Notebook on a 74-residue minibinder for a 2Fe-2S iron-sulfur cluster binding domain

The target is a 2Fe-2S iron-sulfur cluster binding domain-containing protein from Chitinophagaceae, and the sequence used may be one domain of it.

Target sequence: MYTIIVSFTDKKSPLQLKRIAAGQTLLEVLLNDDVNIRHDCGGVCHCTTCHIYIEKGGNFLEEPSKRETDFLKKVAQRKPESRLACQCLLLAGKGEITVRLPDGE

Starting binder sequence: QSIEEEIDELFDEAYRLVERMDRHADYFRFTLDEMLRAYRSGEMSPEKARLRLEGMREVLEGLAAKAAARRAAQ

The predicted pose of the binder on its target:
Amino acid sequence: MYTIIVSFTDKKSPLQLKRIAAGQTLLEVLLNDDVNIRHDCGGVCHCTTCHIYIEKGGNFLEEPSKRETDFLKKVAQRKPESRLACQCLLLAGKGEITVRLPDGE
Amino acid sequence: QSIEEEIDELFDEAYRLVERMDRHADYFRFTLDEMLRAYRSGEMSPEKARLRLEGMREVLEGLAAKAAARRAAQ
């Protein structure tokens, strides 16, 4: 079971999402909690709208594919910790993951 | 029951849950379609398909329950 700490670039308080099972993607976790995140491409890595930053716990996620890495090059606010939430599969295990949502625009 | 039969049942259950959703139903239906295609072609291993479907079930159950609650509030 994972704990996902979600922070926002604005001043909103972080969310703490507990008891998250492996086999979900971070996009799915966020959608289930009604977090507002864009997701135009149906989870198959055809766009960059689900861009997030992994601040802590990235080792619990499936490593990015070459396809994801290539799409991330198109993200204007790209940082080394950038991932696409639809590709962040929670691997078998337990731990804490901290993510930050970028500004909407 | 074979692992293939279990995975087929997990896919069937997931599609049924999506039909009970309102928000995000199109996204999950598209995701399931791609997962099924990848599983049947051998691109996705049976072990990964099971992990994904079991993990996704919790999300789909939650979203379906929220949809039912919204209908009841109308």

Both the complexes and the outcomes below were computed by modelling target and binder together; nothing was measured, and whether any of these designs really binds is unknown.

The site on the target combined a helix (Leu27, Glu28, Leu31, Asn32) with loops: Ala21 to Thr25, Asp34, His39, Cys41 to Val44, Glu62 and Leu89 to Ala92. It offered greasy patches, exposed backbone and three acidic side chains: Glu28, Asp34 and Glu62. The starting binder met it with a loop and two helices. On helix 2, Tyr27 and Phe28 lay against the target helix. On helix 3, Leu51 sat on Ala22 and Gly23, while Lys48, Arg52 and Lys66 paired with Glu62, Glu28 and Asp34. This was the first working design.

The first variant carried R23K, F30L, L51D and V59I. Binder Arg23, in the loop, had no steady target contact, and Phe30 on helix 2 only grazed target Gly42 and Val44. Leu51 packed against Ala22 and Gly23; Val59, farther along helix 3, lay on Gln24, Glu28 and Asn32. The variant scored far below the working design, which stayed unchanged. The model gave no dependable placement, so no new contacts could be read. L51D put a charge where a greasy side chain had packed, a likely contributor, though the swaps were not separated.

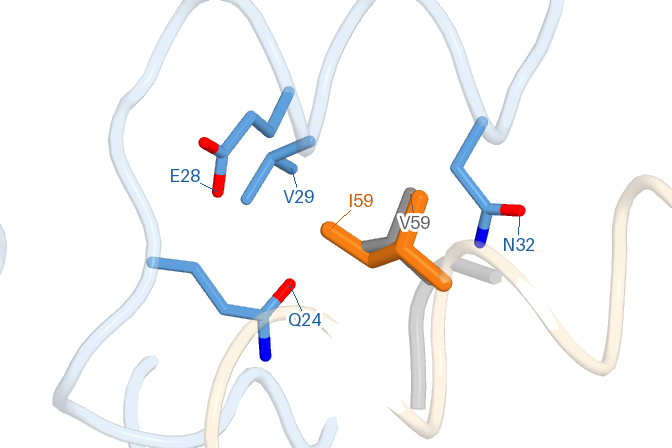
V59I, with the old side chain in gray, the new one in orange and target residues Gln24, Glu28, Val29 and Asn32 in blue. Each close-up shows one of several predicted models, with close polar atoms joined by dashes; some don't hold up in repeat predictions, and the text doesn't count them.

The next variant combined F28R, L51W and L63V. Phe28 had rested on target Glu28 and Leu31, Leu51 on Ala22 and Gly23, and Leu63 lightly on Leu31 and Asn32. Predicted binding was greatly reduced, and the working design was kept. Again the pose was too uncertain to show what the new side chains touched. F28R replaced an aromatic ring with a charged chain beside Leu31, which may have hurt; L51W could not be judged separately.

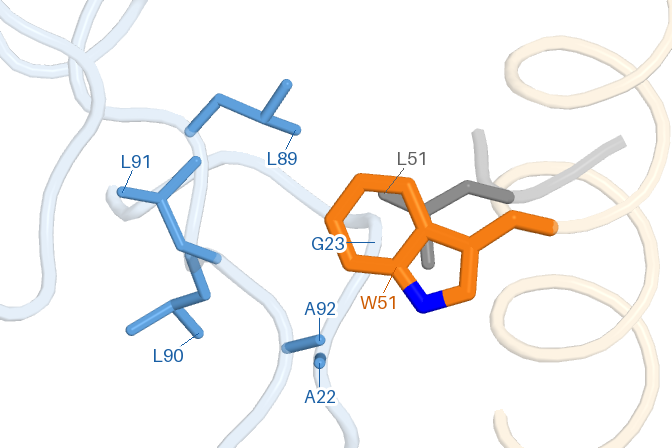
L51W, shown with target residues Ala22, Gly23, Leu89, Leu90, Leu91 and Ala92.

T31H, G62L and K66R came next. The Thr31 side chain hydrogen-bonded to the backbone of target Gly42, and Gly62 brushed Asn32. Lys66 hydrogen-bonded to the backbone of Asn32 and formed a salt bridge with Asp34. Predicted affinity fell by a large margin, so the working design stood. His31 kept the Gly42 bond and added packing on Gly43 and Val44, while Leu62 still only brushed Asn32. Arg66 kept its bond to the Asn32 backbone and gained one to the Asn32 side chain, but lost the Asp34 salt bridge. Elsewhere, Glu58 gained packing on Ala21, Phe28 lost Leu31 and Val59 lost Glu28. The lost ion pair may have mattered, but these contacts do not account for so large a drop.

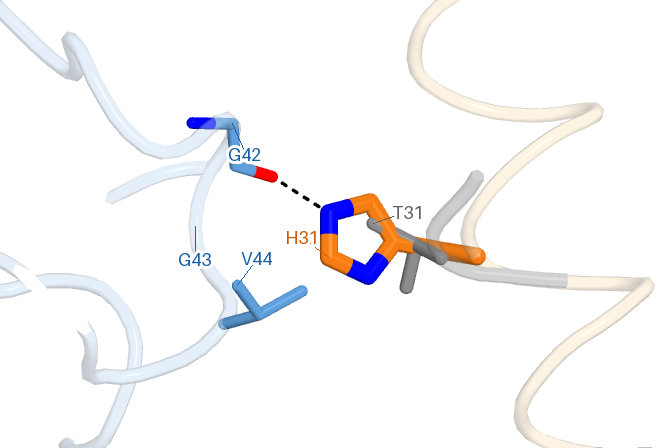
T31H, shown with target residues Gly42, Gly43 and Val44.

The following variant held L51S, V59M and L63T, all on helix 3. The old residues packed on Ala22 and Gly23 (Leu51), packed on Gln24, Glu28 and Asn32 (Val59), and lightly met Leu31 and Asn32 (Leu63). There was a large predicted loss, and the working design did not change. No reliable pose emerged. Serine is smaller and more polar than leucine, so L51S probably weakened the greasy contact, but its share is unknown.

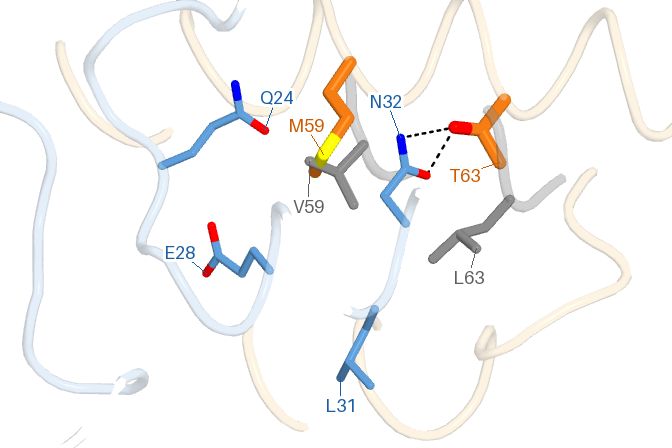
V59M and L63T, shown with target residues Gln24, Glu28, Leu31 and Asn32.

F28W, E34D and V59A were then tried together. Phe28 packed on target Glu28 and Leu31, Glu34 on Val44, and Val59 on Gln24, Glu28 and Asn32. The variant ranked far below the working design, which was retained. Trp28 kept Glu28 but lost Leu31, Asp34 of the binder had no steady contact, and Ala59 only skimmed Gln24 and Asn32. The shorter side chains at 34 and 59 probably reached less of the target.

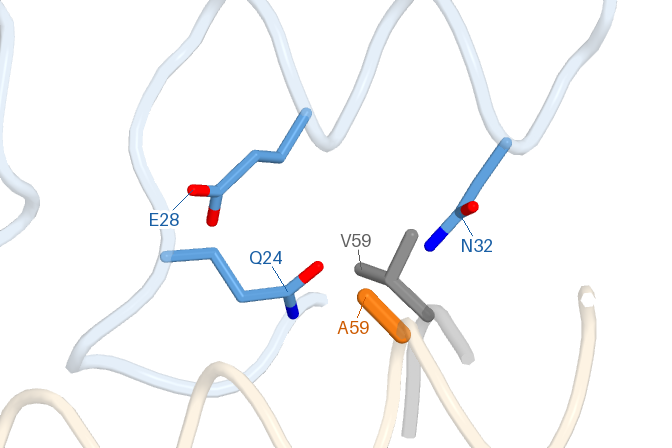
V59A, shown with target residues Gln24, Glu28 and Asn32.

H24V, F28W, E34I and G62H formed the next variant. His24, in the loop, packed on Leu31; Phe28 covered Glu28 and Leu31; Glu34 lay on Val44; Gly62 brushed Asn32. Predicted binding dropped sharply, leaving the working design in place. With no trustworthy pose, the contacts could not explain the result or single out a swap.

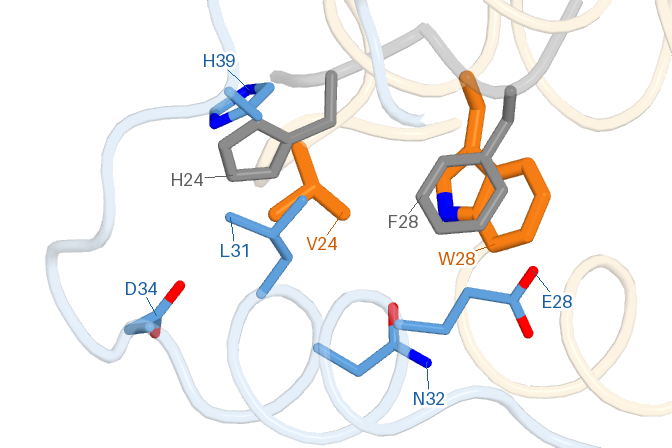
F28W and H24V, shown with target residues Glu28, Leu31, Asn32, Asp34 and His39.

Next came F30Q, L51E, R52D and K66E. Phe30 touched Gly42 and Val44 lightly, and Leu51 packed on Ala22 and Gly23. Arg52 bonded to the Gly23 backbone, paired with Glu28 and packed on Leu89, while Lys66 bonded to the Asn32 backbone and paired with Asp34. The variant scored far below the working design, which carried on. The interface was no longer defined. R52D and K66E placed negative charges where positive ones had faced target acids, so repulsion is a likely part of the loss.

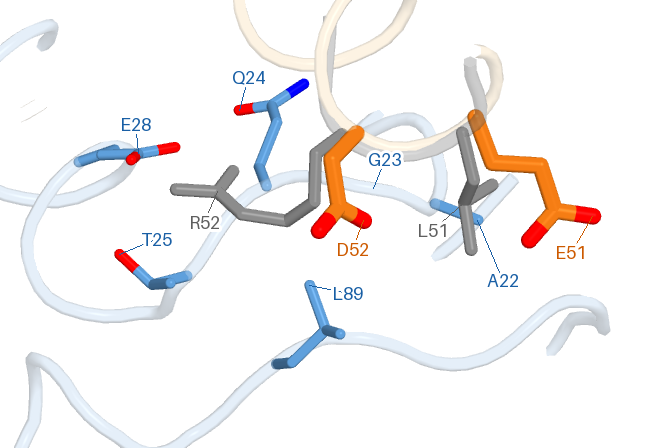
R52D and L51E, with the variant laid onto the earlier design's pose, shown with target residues Ala22, Gly23, Gln24, Thr25, Glu28 and Leu89.

F28L, G55V and E58Q followed. Phe28 packed on Glu28 and Leu31. Gly55 lightly met Ala22, Gly23 and Gln24, and Glu58 lightly met Arg19, Ala21, Gln24 and Asn32. Predicted affinity fell steeply, and the working design remained. The model did not settle on an interface. Valine's added bulk at 55 may have crowded the close approach to the target, but that is untested alone.

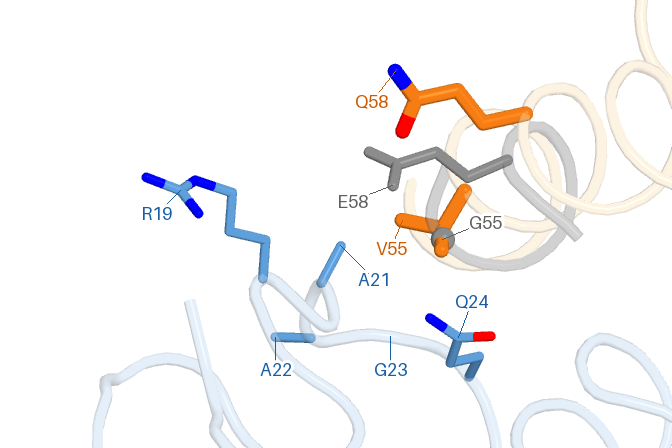
G55V and E58Q, shown with target residues Arg19, Ala21, Ala22, Gly23 and Gln24.

Another helix 3 variant joined K48I, E58D, L63M and K66V. Lys48 paired with target Glu62, and Lys66 with Asp34 as well as the Asn32 backbone. Glu58 lightly touched Arg19, Ala21, Gln24 and Asn32, and Leu63 lightly touched Leu31 and Asn32. A large predicted loss followed, and the working design was kept. No firm contacts could be assigned. Two positive charges facing target acids had gone, which plausibly weakened the interface.

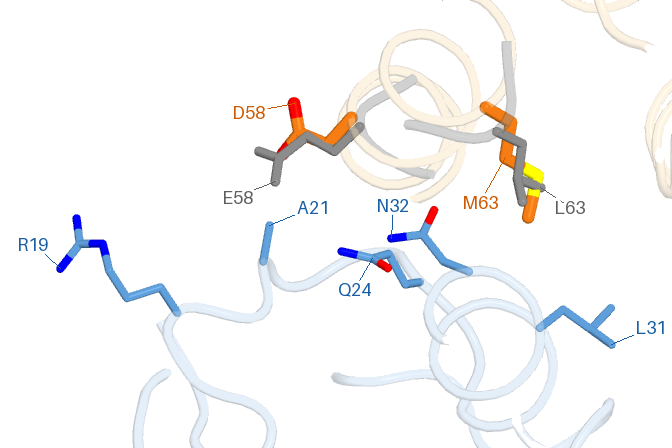
L63M and E58D, shown with target residues Arg19, Ala21, Gln24, Leu31 and Asn32.

K48R, L51F and V59A were combined next. Lys48 held its salt bridge with Glu62, Leu51 packed on Ala22 and Gly23, and Val59 packed on Gln24, Glu28 and Asn32. Predicted binding was improved, and all three swaps entered the working design. Arg48 kept the Glu62 pair, and Ala59 kept Glu28 and Asn32. Phe51 still packed on Ala22 and Gly23 and now also reached Leu89, Leu91 and Ala92; the Glu58 side chain gained a hydrogen bond to the Ala21 backbone. The larger aromatic surface at 51 is the likeliest source of the gain, though the variant did not isolate it.

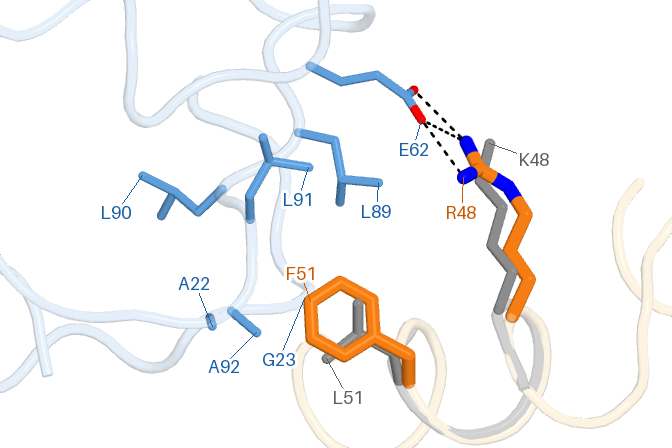
L51F and K48R, shown with target residues Ala22, Gly23, Glu62, Leu89, Leu90, Leu91 and Ala92.

From this new working design, I3L, M35L and E58D were made. Ile3 on helix 1 and Met35 on helix 2 had no steady target contact; Glu58 had its bond to the Ala21 backbone. Predicted binding was essentially unchanged, and the swaps were not carried forward. Leu3 and Leu35 also stayed clear of the target, while Asp58 only grazed Ala21. The Glu58 bond therefore seemed to add little here.

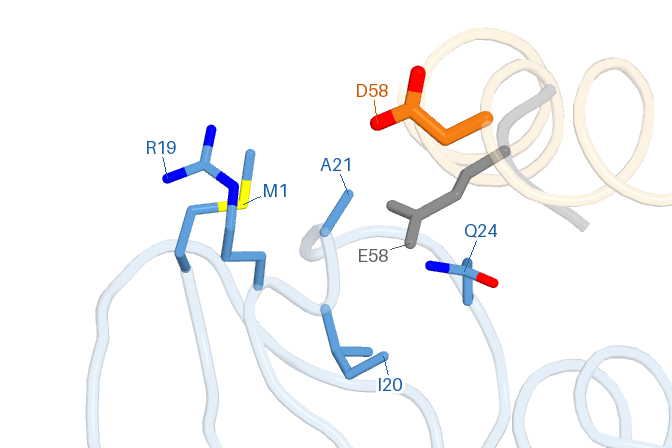
E58D, shown with target residues Met1, Arg19, Ile20, Ala21 and Gln24.

The next variant took F30Y, R48L, R52V and L63S. Phe30 grazed Gly42, and Arg48 paired with Glu62. Arg52 bonded to the Gly23 backbone, paired with Glu28 and packed on Leu89. Leu63 packed on Asn32 and hydrogen-bonded to it through its own backbone. The variant scored far below the working design, which was unaltered. Tyr30 packed on Val44 and Ser63 hydrogen-bonded to Asn32, but Leu48 had no steady contact and Val52 only grazed Gly23. Tyr27 gained Glu28 and lost His39; Phe28 exchanged Leu31 for Asn32; Glu58 packed on Ala21; Thr31 lost its Gly42 bond. Losing both arginine salt bridges is the probable main cost.

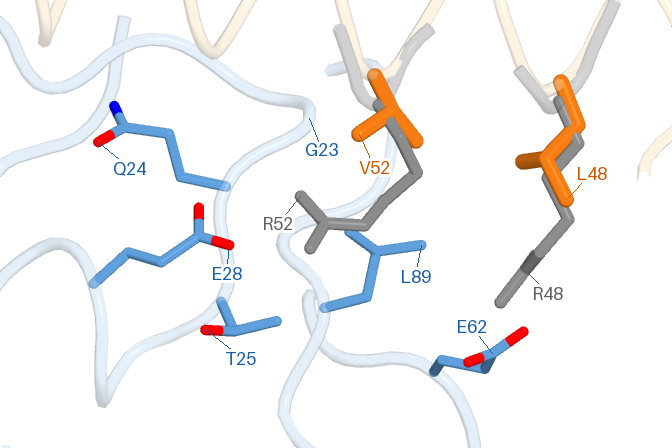
R52V and R48L, shown with target residues Gly23, Gln24, Thr25, Glu28, Glu62 and Leu89.

I3L, E34M and E58A came together next. Ile3 was away from the target, Glu34 packed on Val44, and Glu58 bonded to the Ala21 backbone. The predicted score barely moved, and the working design was kept. None of Leu3, Met34 or Ala58 made a steady contact, so the contacts lost at 34 and 58 appeared dispensable in this setting.

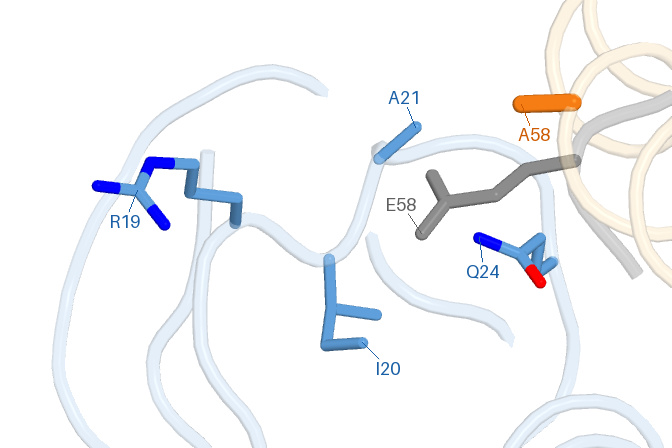
E58A, shown with target residues Arg19, Ile20, Ala21 and Gln24.

F28Y, F30L, F51V and K66I followed. Phe28 packed on Glu28 and Leu31, Phe30 grazed Gly42, and Phe51 covered Ala22, Gly23, Leu89, Leu91 and Ala92. Lys66 bonded to the Asn32 backbone and paired with Asp34. Predicted affinity fell by a large amount, so nothing was carried forward. Tyr28 packed on Glu28 and Asn32 and hydrogen-bonded to Asn32, but Val51 only grazed Gly23, and Leu30 and Ile66 had no steady contact. Tyr27 exchanged Gly43 for Glu28, Glu58 lost its Ala21 bond and Ala59 lost Asn32. Valine's smaller surface at 51 probably cost much of the greasy contact.

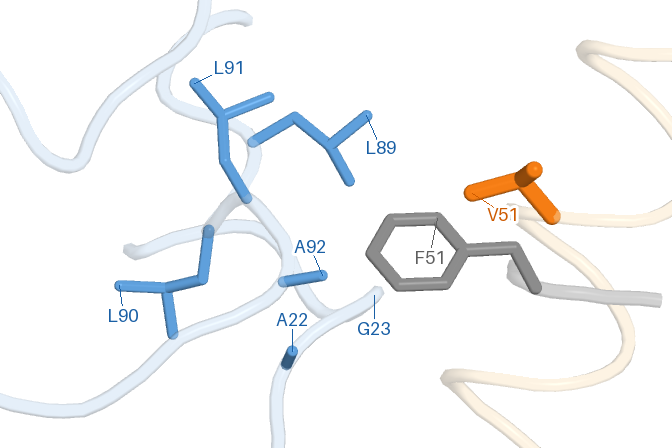
F51V, shown with target residues Ala22, Gly23, Leu89, Leu90, Leu91 and Ala92.

E34M, E58D, G62S and L63E were then joined. Glu34 packed on Val44, Glu58 bonded to the Ala21 backbone, Gly62 brushed Asn32, and Leu63 packed on Asn32 with a bond from its own backbone. Predicted binding was improved, and all four swaps entered the working design. Met34 lightly touched Val44, Asp58 and Ser62 had no steady contact, and Glu63 packed on Asn32. Phe28 exchanged Leu31 for Asn32, Tyr27 lost Gly43, and Thr31 lost its Gly42 bond. A polar chain at 63 may suit polar Asn32, but the contacts do not clearly explain the gain.

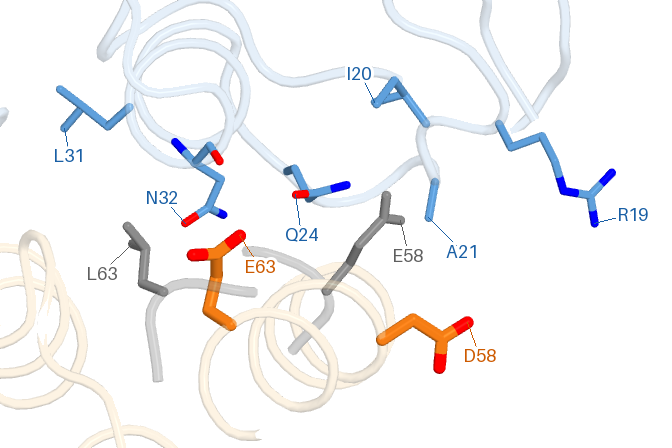
E58D and L63E, shown with target residues Arg19, Ile20, Ala21, Gln24, Leu31 and Asn32.

R48K, E63L and A69R were tried on that design. Arg48 paired with Glu62, Glu63 packed on Asn32, and Ala69 had no steady target contact. Predicted binding was reduced, and the working design stood. Lys48 kept the Glu62 pair, Leu63 still packed on Asn32, and Arg69 reached nothing steady. Met34 gained Val44, Ala59 gained Asn32, and Lys66 gained a bond to the Asn32 backbone, while Phe28 lost Asn32 and Met56 lost Glu28. These mixed changes leave the cause open.

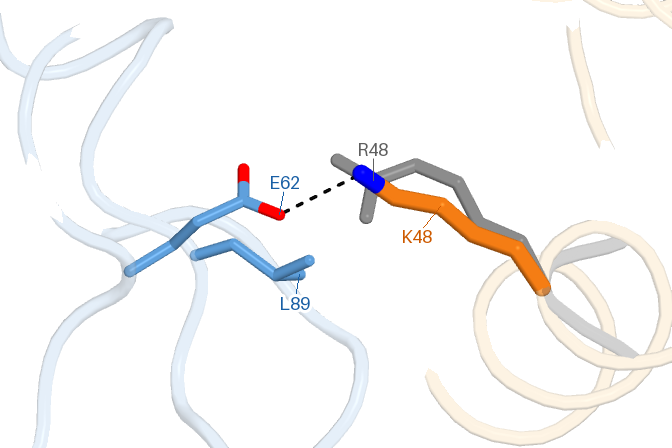
R48K, shown with target residues Glu62 and Leu89.

The overall best was therefore the design carrying E34M, K48R, L51F, E58D, V59A, G62S and L63E, predicted to bind far better than the start. In its confident modelled interface, Arg23 paired with Asp34, and His24 packed on Leu31 and bonded to its backbone.

Final binder sequence: QSIEEEIDELFDEAYRLVERMDRHADYFRFTLDMMLRAYRSGEMSPERARFRLEGMRDALESEAAKAAARRAAQ

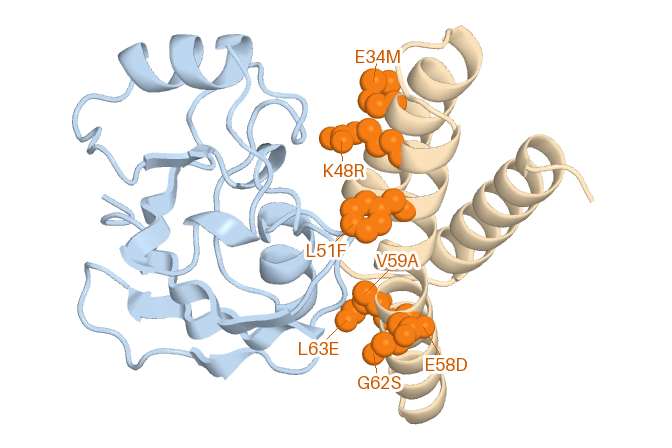
The whole final complex, with the target in pale blue, the binder in pale orange and the side chains that differ from the start as orange spheres.

The predictions favor a binder that covers this target's greasy loops and answers its acids. Position 51 wants a broad, greasy side chain, with phenylalanine the best seen; variants with acidic residues, serine or valine there all fell far, as did one with tryptophan, though always alongside other swaps. Positions 48 and 52 favor positive charge, facing Glu62 and Glu28; lysine and arginine at 48 both kept the pair. Lysine at 66 is worth keeping, since every variant that replaced it fell far, though never alone. The same holds for phenylalanine at 28 and 30. Tyr27, never changed, stayed on the target helix and the loop near Gly42. Position 59 tolerated alanine once Phe51 and Arg48 were present, and position 58 was forgiving in that setting. Serine at 62 and glutamate at 63 came with a predicted gain, but their separate effects remain unknown. Above all, the predictions advise against negative charge opposite Glu28 or Asp34, and against small or charged side chains at 51.